Q: What is the target?

A: Bacterial FabG, the 3-oxoacyl-[acyl-carrier-protein] reductase of fatty acid synthesis.

Q: Its sequence is: MDLKLKNKIALVTGSNRGTGQVIAHTLAREGATVVFHSNEEGEATEVMAATSAQVVWGDIASEQGCEQVLDQVSASVGAVDILVNNYGTATAGKWASSGSDDWLDMYQKNVLSGVRLIQGLSPAMREKGWGRIVQLGTIGSHQPNSIMPHYYASKGALATMGVSLSKELSHSGITVNTVSPGYIRTAELEAGFRRRAKKKGWGDDWADIVEKIVETEYPNPSGRIAERQEVADLVAFICSDLAGFINGQNIRIDGGAVCYV

The starting 77-residue minibinder is: GLTAKAVKYIMENIDEVQLDPKLIKELLDILEEYYEEHKDGDGDDDEDDDGVTLEEVDQMIDQLLDMLIQWYAFPYQ

A model of the two together, with the target as the first chain:
């Protein structure tokens, strides 16, 4: 299967590390020209050096940072065909101790950062008659924890606005989708679970620890935790021309952890 | 003792404090060290009248670990 991403230009936000980096590398491997993004200048330079891709920077939680990113995109590649809104963050918070400013801050970072880039970049996609907009959600918006309520609420907005945007872009050749992962095996999550495993006496073999995780807190029919590459592969497919009839969807990639139709 | 008083303070105020991963890990280090120092002890901590038992410390360690893991499970990907 050839995703035919040659000649496509992609911007992946928050791609200097983590899942965003793996998504950006996967799109580049499949032939796309990729623009990497970080909040601060220089944070994505080492990542870009391995691929001959472009780098832009700006704190996209603000209007000014989004303008900086849009200006740099315009000056380097001109326009993009693919926007992956992967940038997101959380801050500590509980219901009792979070103020309105904490909630607004999460909305700026996780929602408006993408909205501003969509508004700046989608006109060229509409003119070309082809585009892909992908939002990185989370299954945590379907089954949130009690901590960080503002984070989960902001992430939940992405799927809703994705449907609204897909209707606005009707008959344009642009698709808008949300990809919502469950747990992903990151160094940080693995370290947290290994710390728990030592306390519980689960041993230090990761496969055994994952079995306990699935038994106790992350039941899912696939019986494991995803790798970043699995999320990136789905995103790359969604960005391809082959996925042109997948539109306005919130696609969970969680091994079946969130069980409803 | 003094460490038992620190643990009691943590337990009484944890719901009112915003706990990021860095602070959670610091509190875990403190509580785990306290637990290890007293779990094999010869009953030194069972006379602590501050209302802190090893079972309570163990439960707080579990709560902090739950919060740390919830933090890494979704926001930090």
């Amino acid at each position: 299967m050839d995703l035919k991403l040659k000649n496509k230009i992609a911007l992946v936000t928050g791609s200097n590390r983590g899942t965003g980096q793996v998504i950006a590398h996967t799109l580049a491997r499949e032939g796309a020209t990729v623009v990497f993004h970080s909040n601060e200048e220089g944070e994505a330079t080492e990542v870009m050096a391995a691929t001959s891709a472009q780098v832009v920077w700006g704190d996209i939680a603000s209007e000014q940072g989004c303008e900086q990113v849009l200006d740099q995109v315009s000056a380097s590649v001109g326009a993009v065909d693919i926007l992956v809104n992967n940038y997101g963050t959380a801050t500590a918070g509980k219901w009792a101790s979070s103020g309105s400013d904490d909630w607004l801050d999460m909305y700026q970072k996780n929602v408006l950062s993408g909205v501003r880039l969509i508004q700046g970049l989608s006109p060229a996609m509409r003119e070309k008659g082809w585009g892909r907009i992908v939002q990185l959600g989370t299954i945590g918006s379907h089954q949130p924890n009690s901590i960080m309520p503002h984070y989960y609420a902001s992430k939940g907005a992405l799927a809703t606005m994705g449907v609204s945007l897909s209707k606005e872009l009707s008959h344009s050749g642009i698709t808008v989708n949300t990809v919502s992962p469950g747990y992903i095996r990151t160094a940080e999550l693995e370290a947290g679970f290994r710390r728990r495993a030592k306390k519980k006496g689960w041993g230090d073999d990761w496969a055994d620890i994952v079995e306990k995780i699935v038994e106790t807190e992350y039941p899912n029919p696939s019986g494991r935790i995803a790798e970043r590459q699995e999320v990136a592969d789905l995103v790359a497919f969604i960005c391809s021309d082959l996925a042109g009839f997948i539109n306005g969807q919130n696609i969970r990639i969680d091994g079946g952890a969130v069980c409803y139709v | 003792g003094l460490t038992a008083k620190a643990v009691k303070y943590i337990m009484e105020n944890i719901d009112e404090v915003q706990l990021d991963p860095k602070l959670i890990k610091e509190l875990l280090d403190i509580l785990e060290e306290y637990y290890e120092e007293h779990k094999d002890g010869d009953g030194d901590d069972d006379e602590d009248d501050d209302g802190v038992t090893l079972e309570e410390v163990d439960q707080m360690i579990d709560q902090l670990l739950d919060m740390l893991i919830q933090w890494y499970a979704f926001p930090y990907q």

Where do they meet?

A: The binder's helices lie against a basic target helix carrying Arg195, Arg196 and Lys199, while its tail reaches a pocket around target Tyr151 and Tyr183. All structures and binding effects here come from computation, not measurement.

Q: Does Glu16Ser/Ile69Glu leave the binder's affinity intact?

A: Yes, predicted affinity holds. Ser16 only grazes the target. Glu69 loses packing on target Gly192 and gains a salt bridge to Arg196, perhaps offset by repulsion from Glu217. Only improvements carry forward, so the baseline, the best design so far, is unchanged.

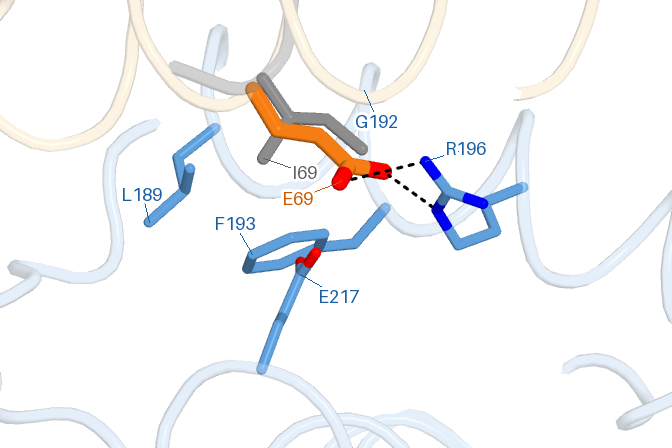
Ile69Glu near target Arg196 and Glu217, with the old side chain gray, the new orange and target residues blue. Here and below, any dashes link polar atoms that lie close in one sampled model; the discussion ignores those that don't recur across predictions.

Q: Is Gln70Lys/Gln77Glu stronger, weaker or unchanged?

A: Unchanged, as modelled. Lys70 loses target Ile147. Glu77 gives up a hydrogen bond to target Gly182 but forms a possibly compensating salt bridge with Arg228.

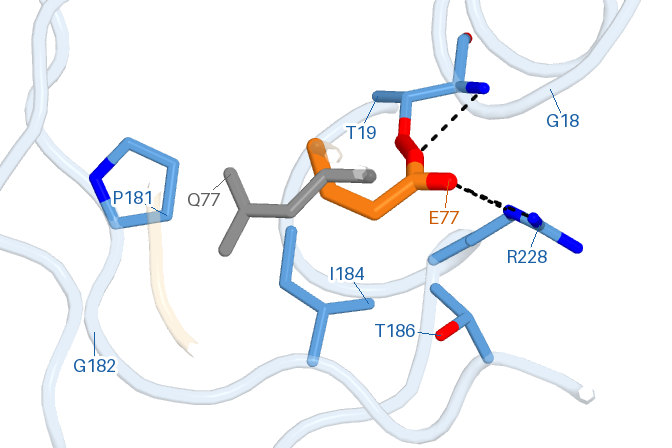
Gln77Glu among target Thr19, Gly182 and Arg228.

Q: Would Leu65Glu/Tyr72Ser hurt the binder's grip?

A: Yes, predicted binding weakens greatly. Position 65 trades packing on target Arg195 and Arg196 for a salt bridge to Arg196. The smaller Ser72 still meets target Glu188 and Leu189, but the binder shifts. Neither mutation can be blamed alone.

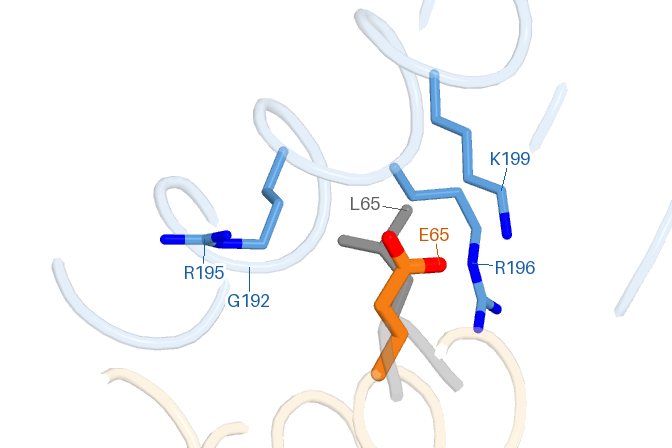
Leu65Glu beside target Arg195 and Arg196.

Q: Is Asp62Gln/Asp66Tyr worse at binding than the baseline?

A: Yes, it is predicted to be worse. Salt bridges to target Arg196, Lys199 and Lys200 disappear, and Tyr66's new contacts with target Asn145 and Ile147 apparently cannot replace them.

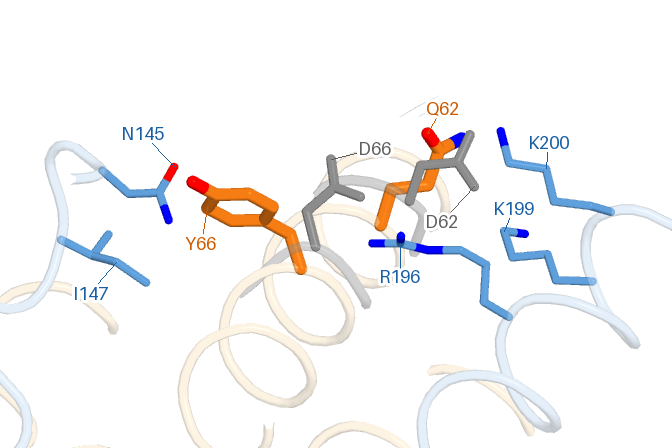
Asp62Gln/Asp66Tyr with target Asn145, Arg196 and Lys199.

Q: Does Asp15Tyr/Gln77Ser preserve affinity?

A: No, computed affinity drops. Tyr15 rests against target Lys94 without aspartate's salt bridge, and the shorter Ser77 keeps only a backbone hydrogen bond to target Thr19. Either loss could matter.

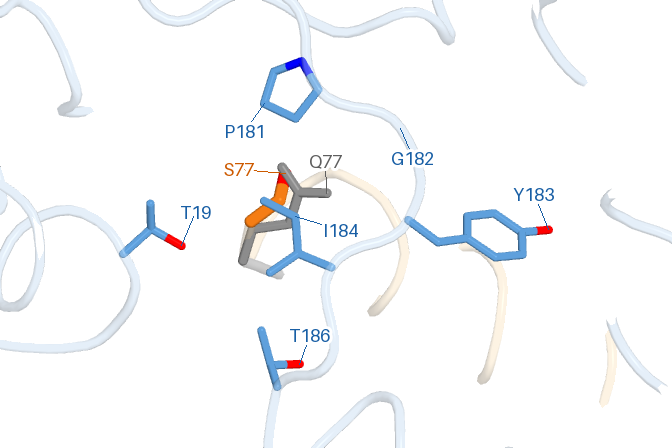
Gln77Ser near target Thr19, Gly182 and Ile184.

Q: Where does Lys25Met/Leu65Gly fall: stronger, weaker or no change?

A: No change is predicted. Position 25 hardly reaches target Arg195 either way. Gly65 gives up leucine's packing on target Arg195 and Arg196, suggesting that this packing is dispensable.

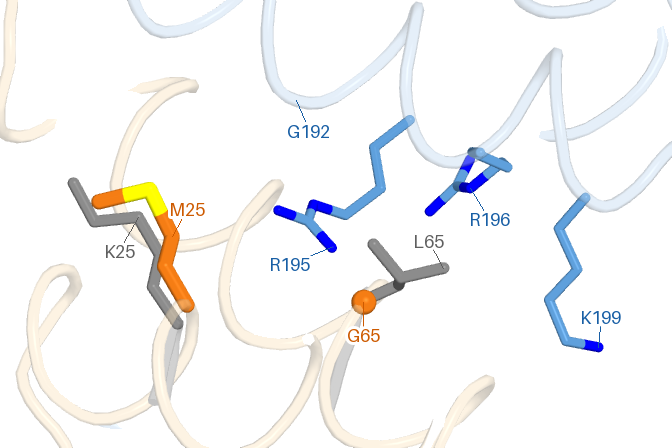
Lys25Met/Leu65Gly beside target Arg195 and Arg196.

Q: Would Leu65Glu/Gln70Trp loosen the binder's hold?

A: Yes, modelled binding is far weaker. Glu65 again pairs with target Arg196 and Trp70 keeps glutamine's partners, but binder Gln77 loses hydrogen bonds to target Thr19 and Gly182. Both Glu65 variants fare badly, casting suspicion on glutamate without isolating it.

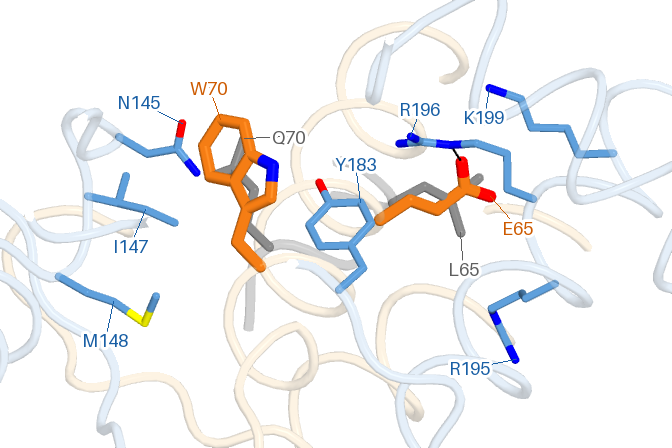
Leu65Glu/Gln70Trp with target Asn145, Ile147 and Arg196.

Q: Does Asp20Ser/Ala73Leu bind worse than the baseline?

A: No, the predictions are comparable. Ser20 loses a faint contact with target Ala92. Leu73 keeps target Tyr183 and adds Leu189, so extra bulk seems to fit without helping.

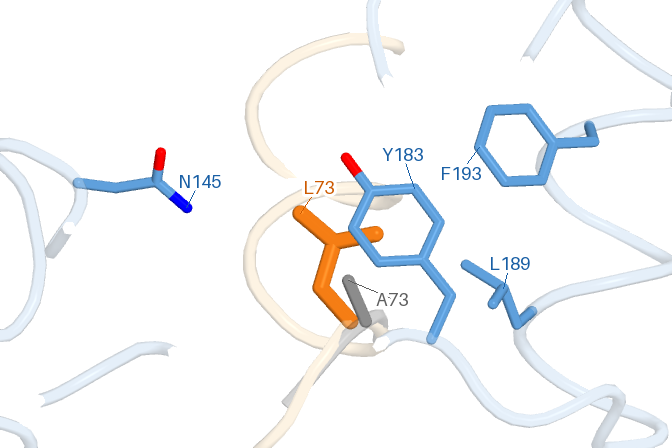
Ala73Leu near target Tyr183 and Leu189.

Q: Does affinity survive Glu32Lys/Asp66Asn?

A: No, predicted affinity falls sharply. The original acids pair with target Arg195 and Arg196, so reversing one charge and removing the other plausibly spoils that attraction. The variant cannot be placed reliably, leaving its contacts unknown.

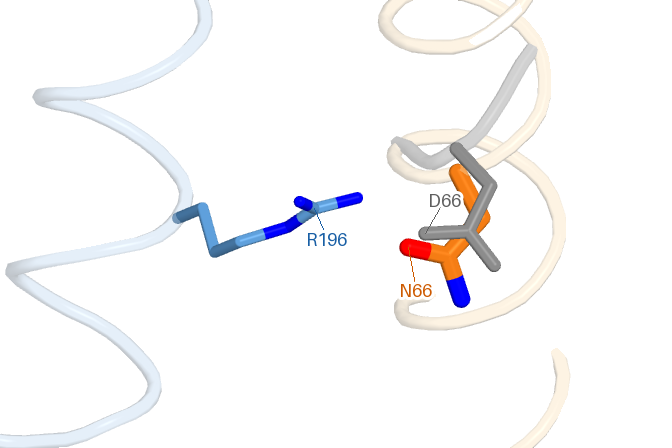
Asp66Asn, overlaid on the baseline's pose, beside target Arg196.

Q: Is Gln18Asn/Met67Leu a stronger binder, a weaker one or neither?

A: Stronger, by prediction, and both mutations enter the baseline. In a binder loop, Asn18 keeps target Ala92 and adds a hydrogen bond to Ser97. Leu67 sits against target Ile147, as methionine does. The new bond may help, but this step cannot separate the two mutations.

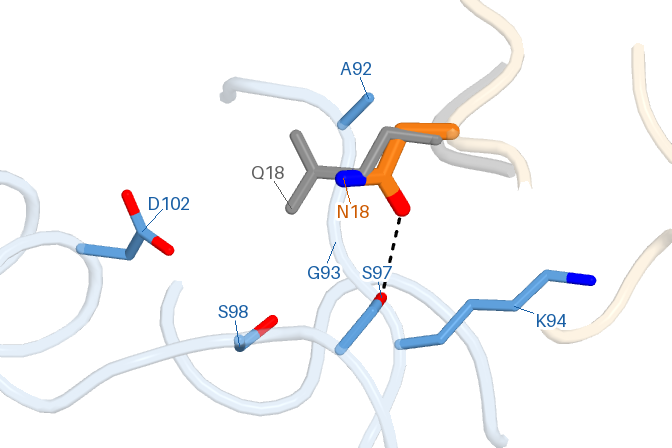
Gln18Asn near target Ala92 and Ser97.

Q: Would Phe74Asn/Gln77Trp hurt binding?

A: Yes, it is expected to weaken. Phe74 fills a pocket lined by target Ile139, Gly140, Tyr152 and Tyr183, contacts that small, polar Asn74 abandons. Trp77 also loses hydrogen bonds to target Thr19 and Gly182.

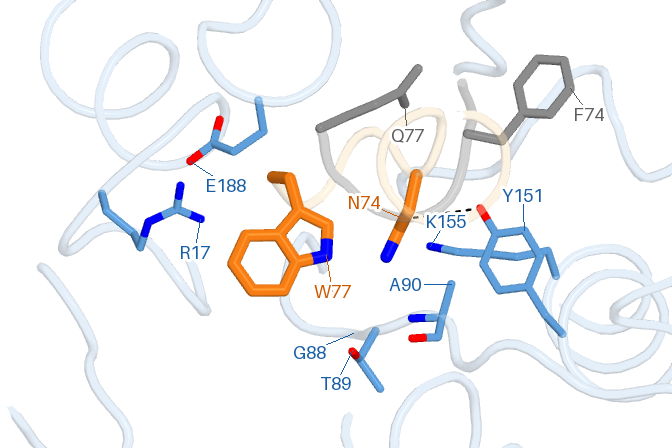
Phe74Asn/Gln77Trp with target Arg17, Ala90 and Tyr151.

Q: Is Asn18Phe/Leu28Phe worse than the baseline?

A: Yes, far worse in predicted binding. Phe18 cannot keep the hydrogen bond to target Ser97, while Phe28 still leans on target Arg195. These modest changes hardly explain so large a drop.

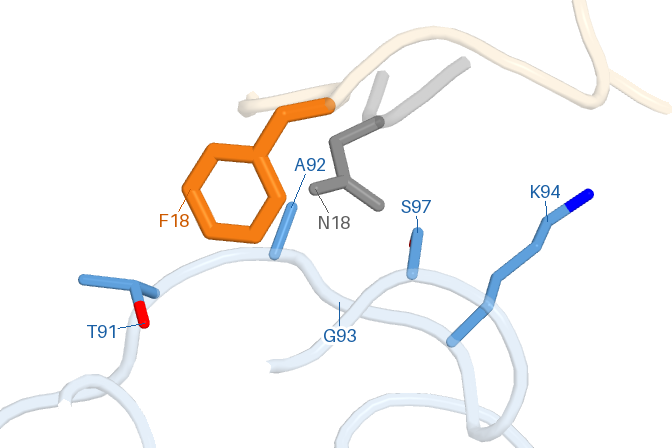
Asn18Phe near target Ala92, Gly93 and Ser97.

Q: Does Glu32Phe/Leu68Ile leave affinity intact?

A: No, modelled affinity drops. Phe32 lies against target Arg195 and Lys199 but forfeits the Arg195 salt bridge. Position 68 only brushes target Gly192 either way, so the lost charge seems the likelier cause.

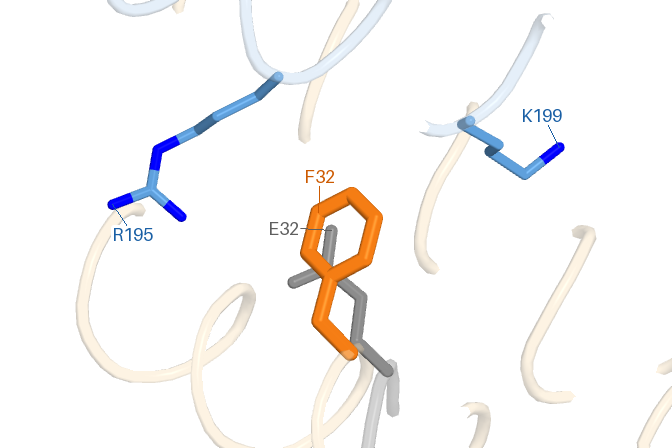
Glu32Phe beside target Arg195 and Lys199.

Q: How does Leu65Thr/Pro75Asn sort: stronger, weaker or unchanged?

A: Unchanged in the predictions. Thr65 retains target Arg196, while Asn75 largely loses proline's packing. Binder Tyr76 gains hydrogen bonds to target Thr19 and Thr138, perhaps balancing those that binder Gln77 loses.

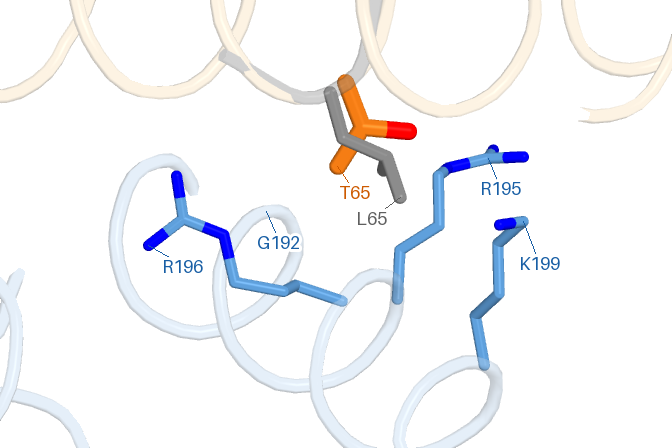
Leu65Thr beside target Arg195 and Arg196.

Q: Would Leu67Met/Leu68Val weaken the grip?

A: Yes, computed binding weakens. The restored Met67 only skims target Ile147, and Val68 loses a marginal contact with target Gly192. Leucine may fit better at 67, though valine's poorer helix propensity could also contribute.

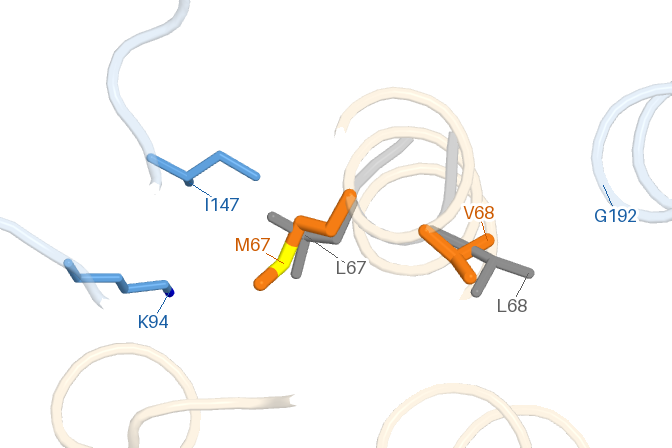
Leu67Met/Leu68Val with target Lys94, Ile147 and Gly192.

Q: Is Trp71His/Pro75Ser a poorer binder than the baseline?

A: No, it is predicted to be better, and both mutations carry forward. His71 keeps target Ala90, Thr91 and Met148 but loses Ala92, while Ser75 retains only target Tyr151. Binder Phe74 and Tyr76 gain hydrogen bonds to target Thr138 as binder Gln77 loses several. Removing proline may let the tail settle differently, although the earlier Pro75Asn variant shows no gain.

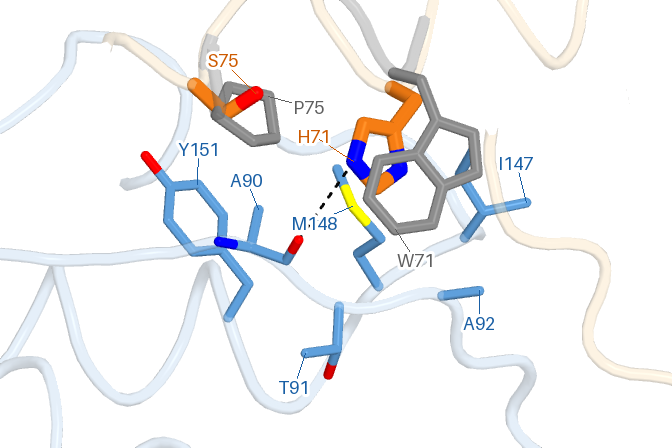
Trp71His/Pro75Ser among target Ala90, Met148 and Tyr151.

Q: Does Phe74Tyr/Ser75Asn maintain affinity?

A: Yes, predicted affinity is intact. Tyr74 preserves the ring's pocket contacts but loses the backbone bond to target Thr138, and Asn75 exchanges target Tyr151 for Ala90.

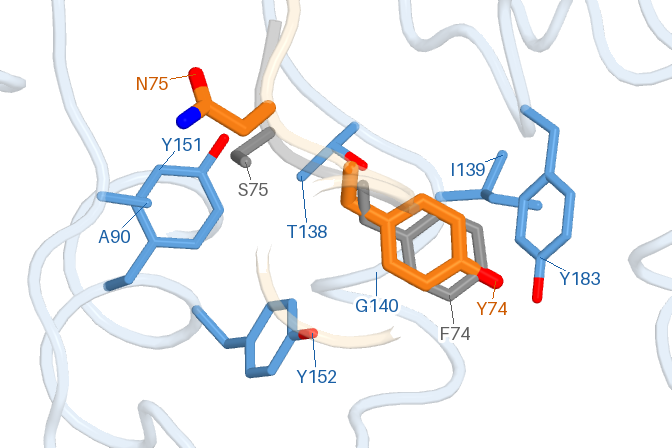
Phe74Tyr/Ser75Asn with target Ala90, Thr138 and Tyr151.

Q: Is Asp58Ser/Phe74Tyr stronger, weaker or the same?

A: About the same, as modelled. Ser58 replaces a salt bridge to target Lys199 with a hydrogen bond, and Tyr74 keeps all of phenylalanine's contacts, suggesting that either ring suits the pocket.

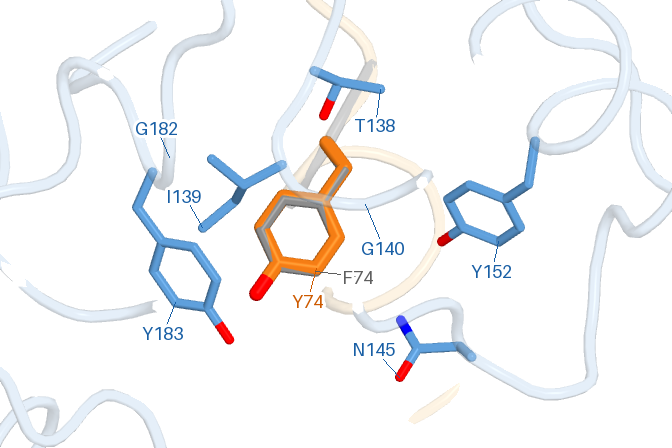
Phe74Tyr among target Ile139, Tyr152 and Tyr183.

Q: Which design comes out best overall?

A: The one carrying Gln18Asn/Met67Leu/Trp71His/Pro75Ser, with a confidently modelled interface and better predicted binding than the start: GLTAKAVKYIMENIDEVNLDPKLIKELLDILEEYYEEHKDGDGDDDEDDDGVTLEEVDQMIDQLLDLLIQHYAFSYQ

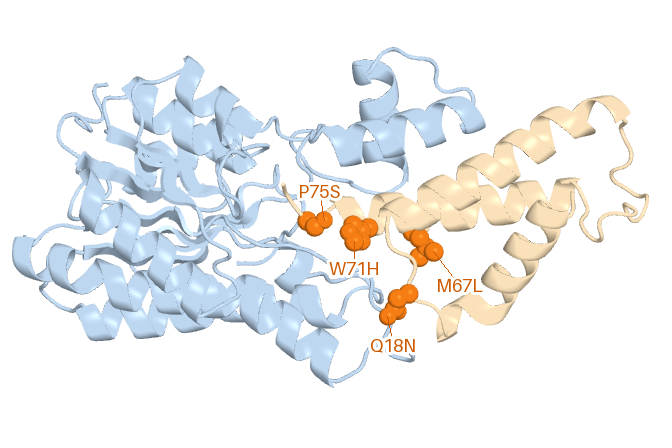
The final complex, with the target pale blue, the binder pale orange and the changed side chains as orange spheres.

Q: What does this target want from a binder?

A: The predictions favor acids facing the target's basic helix, especially binder Glu32 and Asp66 opposite Arg195 and Arg196, and an aromatic ring at binder position 74 to fill the pocket. They also favor Asn18, bonded to target Ser97, alongside hydrophobic Leu67, and His71 with small, polar Ser75, in a tail that bonds to target Thr138. Because the mutations come in pairs, these individual roles are inferences.

Binder position 65 tolerates glycine or threonine, 58 serine, 73 leucine and 77 glutamate. The predictions argue against glutamate at 65, paired phenylalanines at 18 and 28, stripping the tail of both Phe74 and Gln77, and removing the acids that meet the target's arginines.